Fitting a minibinder to the acetylase RimI

How does a small helical protein grip a surface that is partly greasy and partly charged? This site on the bacterial ribosomal protein S18 acetylase RimI posed that problem, with methionine and leucine lying among acidic side chains, amides and loop backbone. Covering such a surface means displacing water, and buried polar groups need new partners.

The target sequence was: MFSSIDYKIRRINESDLEEIANLYMLFWNDRMNLPKMKQKLAELSKNSNYIFLCAEKEGEVIGTIQGIICEELYGECVPFLVMENFIVHEDYRARGVGRNLLNELEKIGKENNCSQIIFITETDREETVKFYEKVGFNSESHKGFKKSLK

The starting binder, 76 residues long, was: SPEQEFERLAGELESALNQLADTPNPEIARKAKIIARFLRLVKKKKEEATTDEQISNASAHLESLIAQARSLIAQQ

Co-folded model of the target and the binder:
Amino acid sequence: MFSSIDYKIRRINESDLEEIANLYMLFWNDRMNLPKMKQKLAELSKNSNYIFLCAEKEGEVIGTIQGIICEELYGECVPFLVMENFIVHEDYRARGVGRNLLNELEKIGKENNCSQIIFITETDREETVKFYEKVGFNSESHKGFKKSLK
Amino acid sequence: SPEQEFERLAGELESALNQLADTPNPEIARKAKIIARFLRLVKKKKEEATTDEQISNASAHLESLIAQARSLIAQQ
């Protein structure tokens, strides 16, 4: 049985970006451009359709999630939410942090009349698919496709 | 070699963290502990690496952590 930990979920600000970049670099083993990330956050913060959340424990960022509210022209033109960049710090996994980050994003989506959350994830880890199934996603209803434009 | 460069940068970060070990500033001490935790995880990631590119990306992460640690040293 997992013990609870004391943390809070909040919107990110510029001072979080070093720790968020560390999570991105560690999980995806890729390079980050911190000056450009700072500039981009300042620009995107002016647009309420961009949602950047983190989980913070005693001044440490232990997880992060991104959502984008997308308008559309189908049916009643109800917006939907795209999820990206969802990471929980390795030392804090399996303690509900990921579920609570996702729950907060879902709450914001519902408050903005979003009909659904859409995302694509790597399927090479069974525990990743099981996590999403446990939090309410159906792994068999749709197929996601990704194509590089580089 | 990418392996040799990684080890050089890891040593550089360890040296920077040692300069922070006795800081009386509690905020600097807290941030140094966060950086030290990432050093451990980056070493684990490098041990799992199977390509030179993966090792090089881990080294780029060390460079970022070194810059963070040196900024803390300058604040002392």

All structures and binding changes here came from computation, and none was measured. The binder met RimI with its second and third helices. Each mutant was built on the running best and compared with it.

1. E3->D left predicted binding essentially unchanged. Neither side chain, on the binder's first helix, kept any contact with RimI, so the starting design remained the running best.

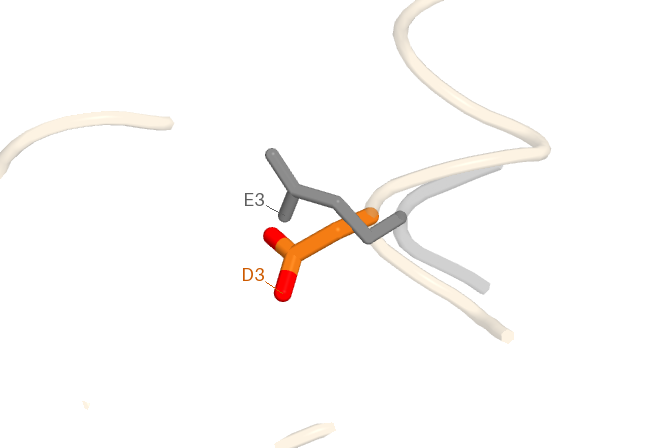
E3->D, with the old side chain gray and the new one orange; target residues, blue in these close-ups, are too distant to appear. Each close-up shows one of several predicted models, with close polar atoms joined by dashes; the text counts only contacts that most of the models share.

2. S64->F was predicted to bind far better. On helix 3, the serine had reached only target M25, whereas the ring lay across target A21, N22 and M25. Covering more of that helix face with a broad nonpolar group probably explained the gain. Binder K45 also picked up hydrogen bonds to target N29 and the M25 backbone. This mutant became the running best.

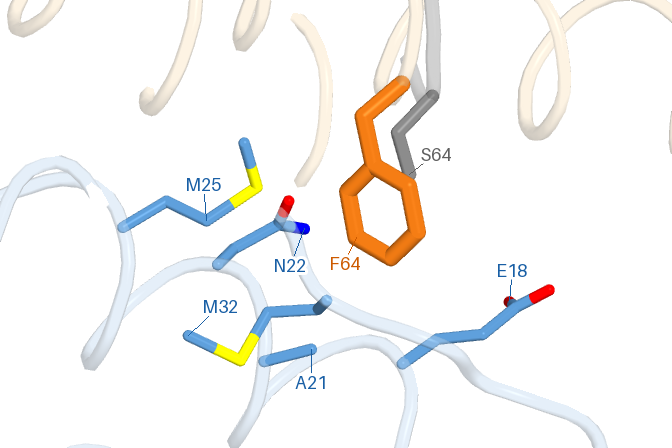
S64->F beside target A21, N22 and M25.

3. R37->Y + F64->I was strongly disfavored by the calculation. The mutations removed a helix 2 arginine that paired with target E60 and D91, along with the newly added ring. The model could not place this binder reliably, so there were no new contacts to interpret, and either loss might have been responsible.

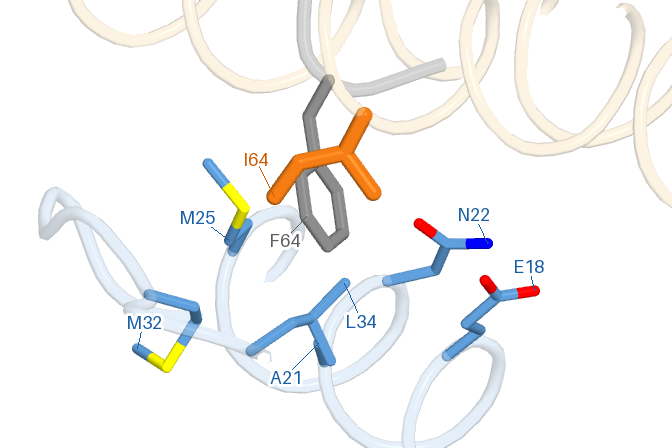
F64->I near target A21, N22 and M25.

4. L41->Y was predicted to bind worse. The leucine on helix 2 had touched target L26 and E90; the tyrosine kept L26 and reached H89 and D91, while binder R37 lost its packing against target Y92. Perhaps the larger, more polar side chain fitted these surroundings poorly, though the contacts gave no clear cause.

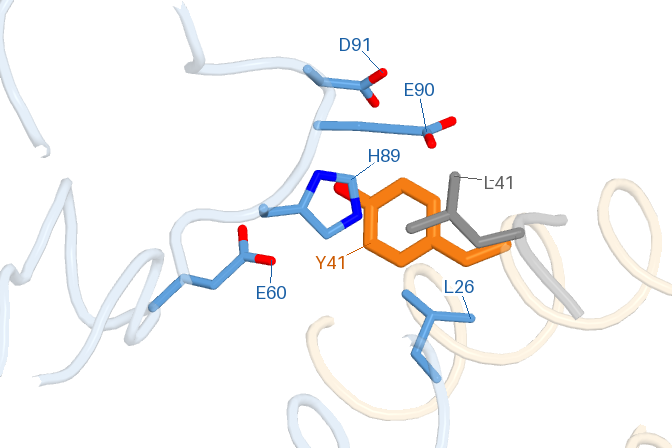
L41->Y among target L26, H89, E90 and D91.

5. R30->D + R37->Q + E63->R + F64->I was predicted to destabilize the complex severely. Binder position 30 lost its hydrogen bond to the target G59 backbone, Q37 formed no salt bridges, and position 63 no longer paired with target R31. Of the surface the ring had covered, I64 retained only target M25. Both charge pairing and packing had suffered, so no single mutation could be blamed.

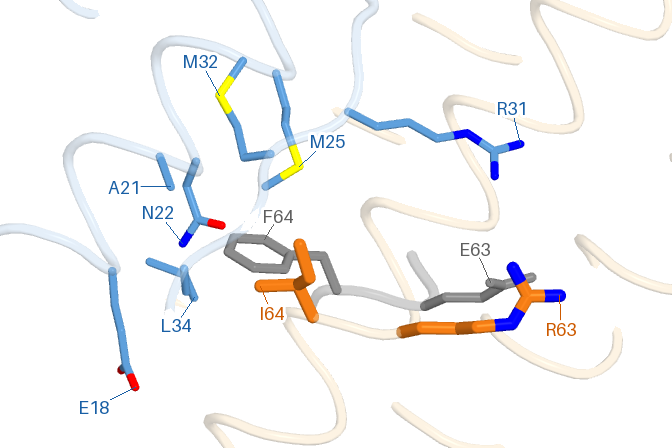
F64->I and E63->R near target A21, N22, M25 and R31.

6. E63->H made no appreciable difference to the prediction. The glutamate on helix 3 had formed a salt bridge with target R31, and the histidine made no lasting contact. That bridge was apparently worth little, as is common for charge pairs exposed to water. The running best stayed as it was.

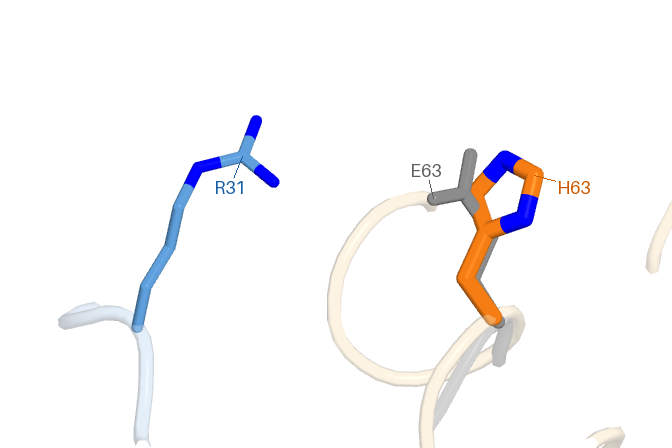
E63->H near target R31.

7. R30->K + I34->L + R37->H + F64->Y was predicted to bind much worse. Binder L34 kept the isoleucine's partners, and Y64 kept the ring's packing while adding a hydrogen bond to the target E18 backbone. The visible losses lay elsewhere: K30 only grazed target E58 and G59, and H37 hydrogen-bonded to target D91 without forming salt bridges. That cast suspicion on the missing arginines, although neither was tested alone.

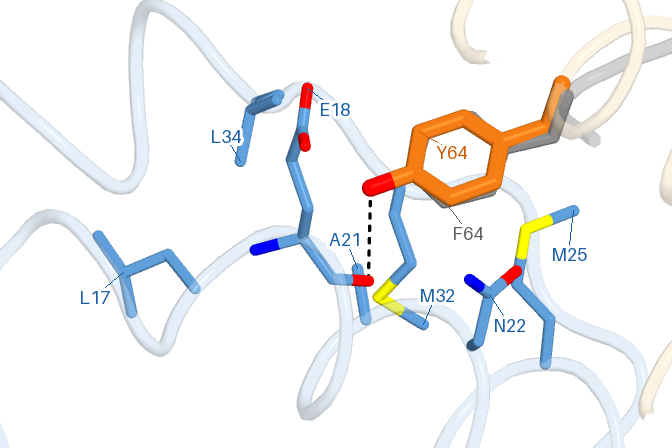
F64->Y beside target E18, A21, N22 and M25.

8. R30->S + K44->Y + A60->R + E63->L was disfavored by the calculation. Binder positions 30, 44 and 63 lost their respective contacts with target G59, E90 and R31. The new R60, on helix 3, lay against target R31, bringing positive charges together. Repulsion may have added to the cost of the lost contacts.

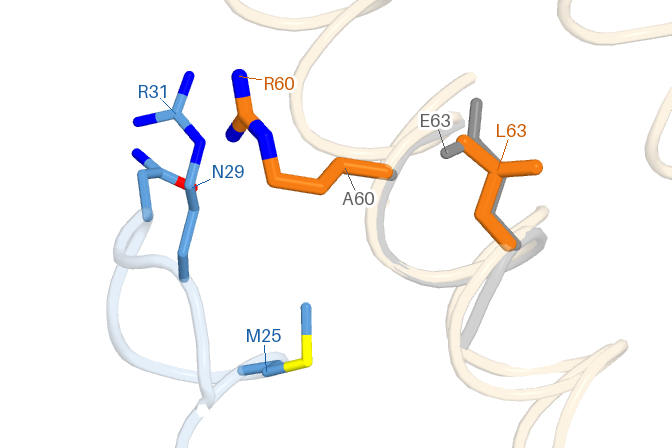
A60->R and E63->L near target M25, N29 and R31.

9. I34->R + R40->K + A58->L + A60->Y was predicted to stabilize the complex. On helix 2, R34 added a salt bridge to target E19 and hydrogen bonds to the E58 and G59 backbone, while binder R30 let go of G59. On helix 3, Y60 lay against target M25 and R31, which alanine had scarcely reached, and hydrogen-bonded to the M32 backbone. Binder L58 brushed target N29, and K40 gave up the salt bridge to target D91. R34 and Y60 seemed the likeliest contributors, but the gain belonged to the whole set, which became the running best.

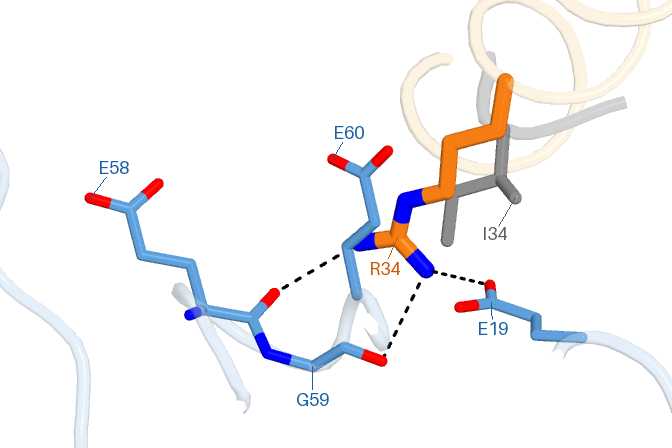
I34->R beside target E19, E58, G59 and E60.

10. R34->S + N57->D was predicted to bind worse. Binder S34 still touched target E60 but lost the arginine's salt bridge and backbone hydrogen bonds. On helix 3, D57 formed a salt bridge with target R31 but abandoned the asparagine's hydrogen bond to the target N29 backbone, and binder Q54 also lost hold of N29. The new charge pair evidently did not cover these losses.

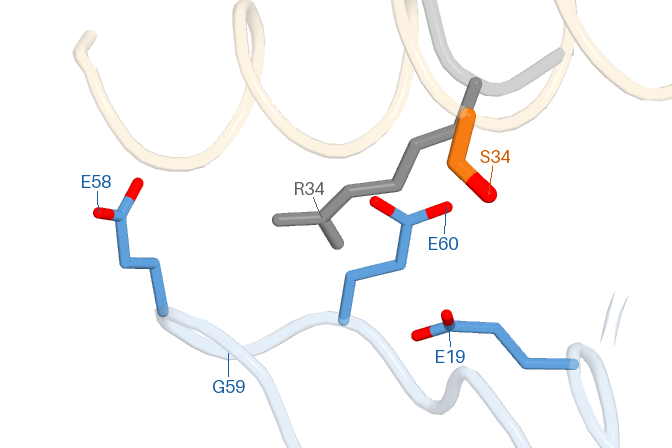
R34->S near target E19, E58, G59 and E60.

11. F38->Q was predicted to destabilize the complex. The ring on helix 2 had rested against target N22, L23 and L26. Glutamine exchanged all of that for a hydrogen bond to target H89, which was probably too little compensation in this setting.

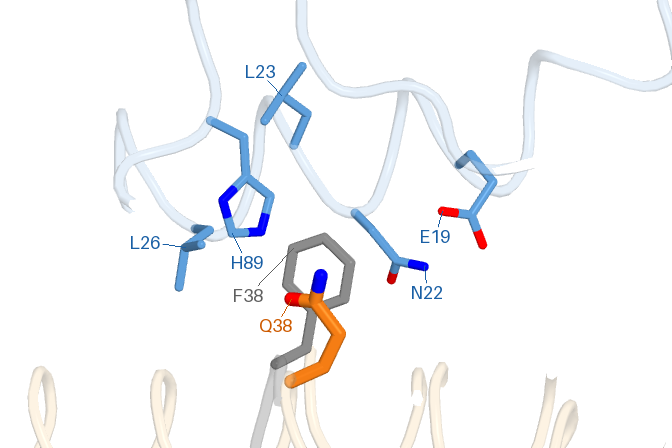
F38->Q among target N22, L23, L26 and H89.

12. F38->D + L41->Y was favored by the calculation. Binder D38 hydrogen-bonded to target N22 and H89 while still touching L26. A helical turn away, Y41 left target L26, lay along H89, E90 and D91, and hydrogen-bonded to D91. Binder R34 also gained a salt bridge with target E60. Remember that L41->Y alone had been disfavored, as had a different polar replacement for F38. The short aspartate may have let the tyrosine settle differently, but aspartate was never tried alone, and the background had changed since mutant 4. The pair was carried forward in the new running best.

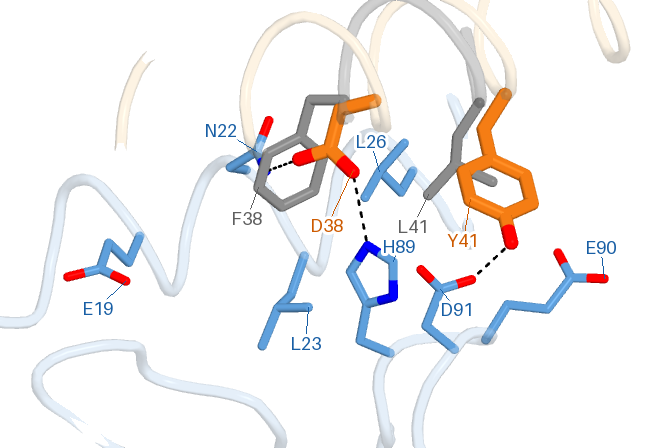
F38->D and L41->Y among target N22, L26, H89, E90 and D91.

13. L65->Y was predicted to bind worse. Where leucine on helix 3 had only skimmed target N22, tyrosine pressed against it, and binder D38 and H61 both lost their hydrogen bonds to that residue. The extra bulk seemed to disturb a polar network worth more than the added packing.

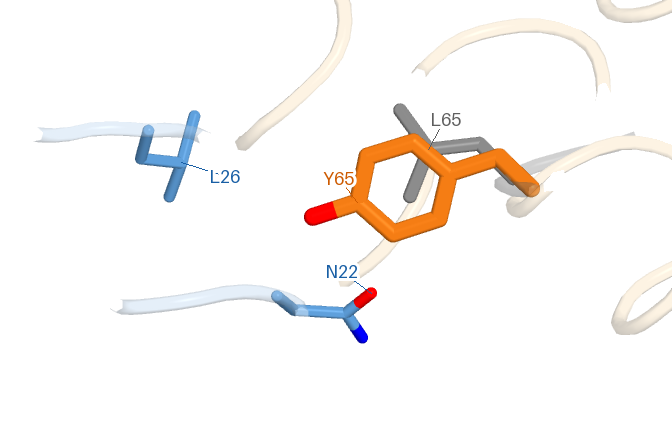
L65->Y near target N22 and L26.

14. D38->Y + L58->K + Y60->A + F64->S was heavily disfavored by the calculation. Binder Y38 touched target N22 and L26 without the aspartate's hydrogen bonds, and K58 traded contact with target N29 for a hydrogen bond to the M25 backbone. Shrinking both helix 3 rings left target M25 with little cover from those positions. That was a plausible major cost, since phenylalanine at 64 had earlier far outperformed serine on its own.

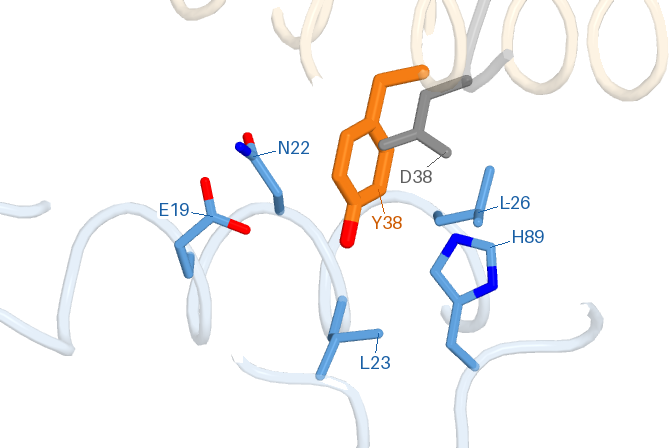
D38->Y among target N22, L26 and H89.

15. R30->G + R37->Y + D38->L + Y60->F was predicted to bind far worse. Binder Y37 reached target H89 and D91 but could not form the salt bridge to E60, and L38 lost the hydrogen bonds to target N22 and H89. F60 kept its packing but lacked the hydroxyl for bonding to the target M32 backbone. Position 30 had little contact to lose, though glycine can weaken a helix. The combined loss of polar pairing probably mattered.

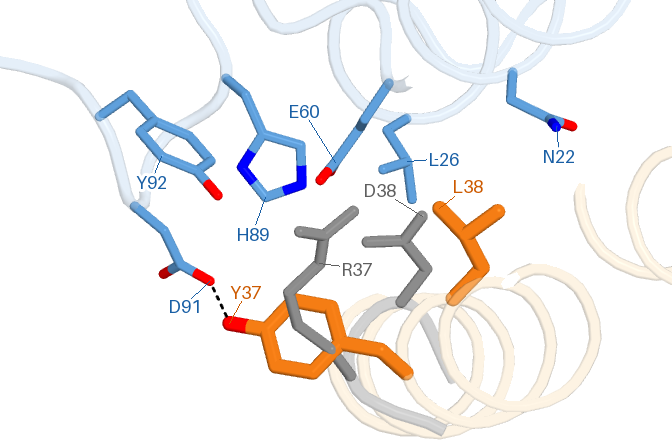
R37->Y and D38->L near target N22, E60, H89 and D91.

16. R30->E + R34->E + D38->Y + N57->R was predicted to destabilize the complex greatly. Binder E30 made no lasting contact, and E34 placed a negative charge beside target E19 and E60. Y38 recovered broad packing but lost the aspartate's hydrogen bonds, while R57 touched target N29 without bonding to its backbone or to R31. Repulsion and lost hydrogen bonds probably both contributed.

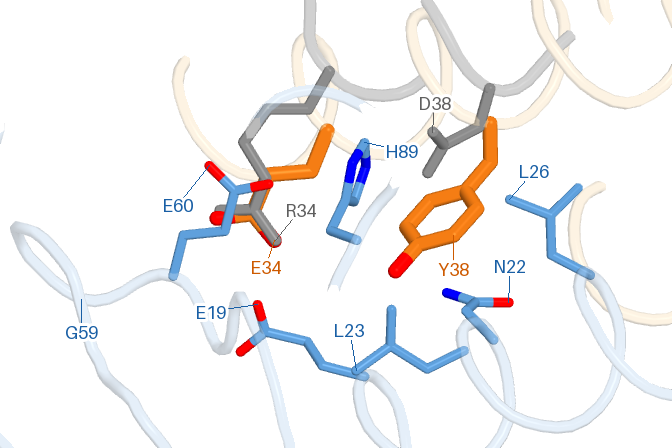
D38->Y and R34->E near target E19, N22, L26, E60 and H89.

The best design overall was mutant 12, which carried I34->R + F38->D + R40->K + L41->Y + A58->L + A60->Y + S64->F. It was predicted to bind far better than the start, with a confidently modelled interface.

Its sequence was: SPEQEFERLAGELESALNQLADTPNPEIARKAKRIARDLKYVKKKKEEATTDEQISNLSYHLEFLIAQARSLIAQQ

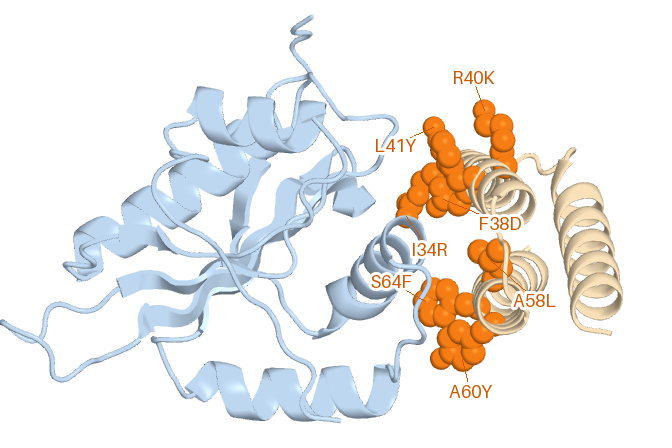
The final complex, with RimI pale blue, the binder pale orange and the side chains that differ from the start as orange spheres.

So what did this target want? The predictions favored aromatic cover around target M25. Phenylalanine at binder position 64 had the clearest support, and tyrosine at 60 added packing and a backbone hydrogen bond as part of a favored set. Facing the acidic patch around target E19, E60 and D91, they favored arginines at binder 34 and 37, although those were only ever changed alongside other residues. At binder 38 and 41, aspartate and tyrosine were favored as a pair, engaging target N22 and the loop from H89 to D91. Binder N57 and H61 supplied hydrogen bonds to target N29, R31 and N22, while positions 3 and 63 tolerated the single changes tried.

The calculations argued against like charges facing the acidic patch or target R31, tyrosine at binder 65 crowding target N22, and giving up the ring at binder 38 for a lone hydrogen bond. They favored covering the nonpolar surface while keeping the polar groups around it paired.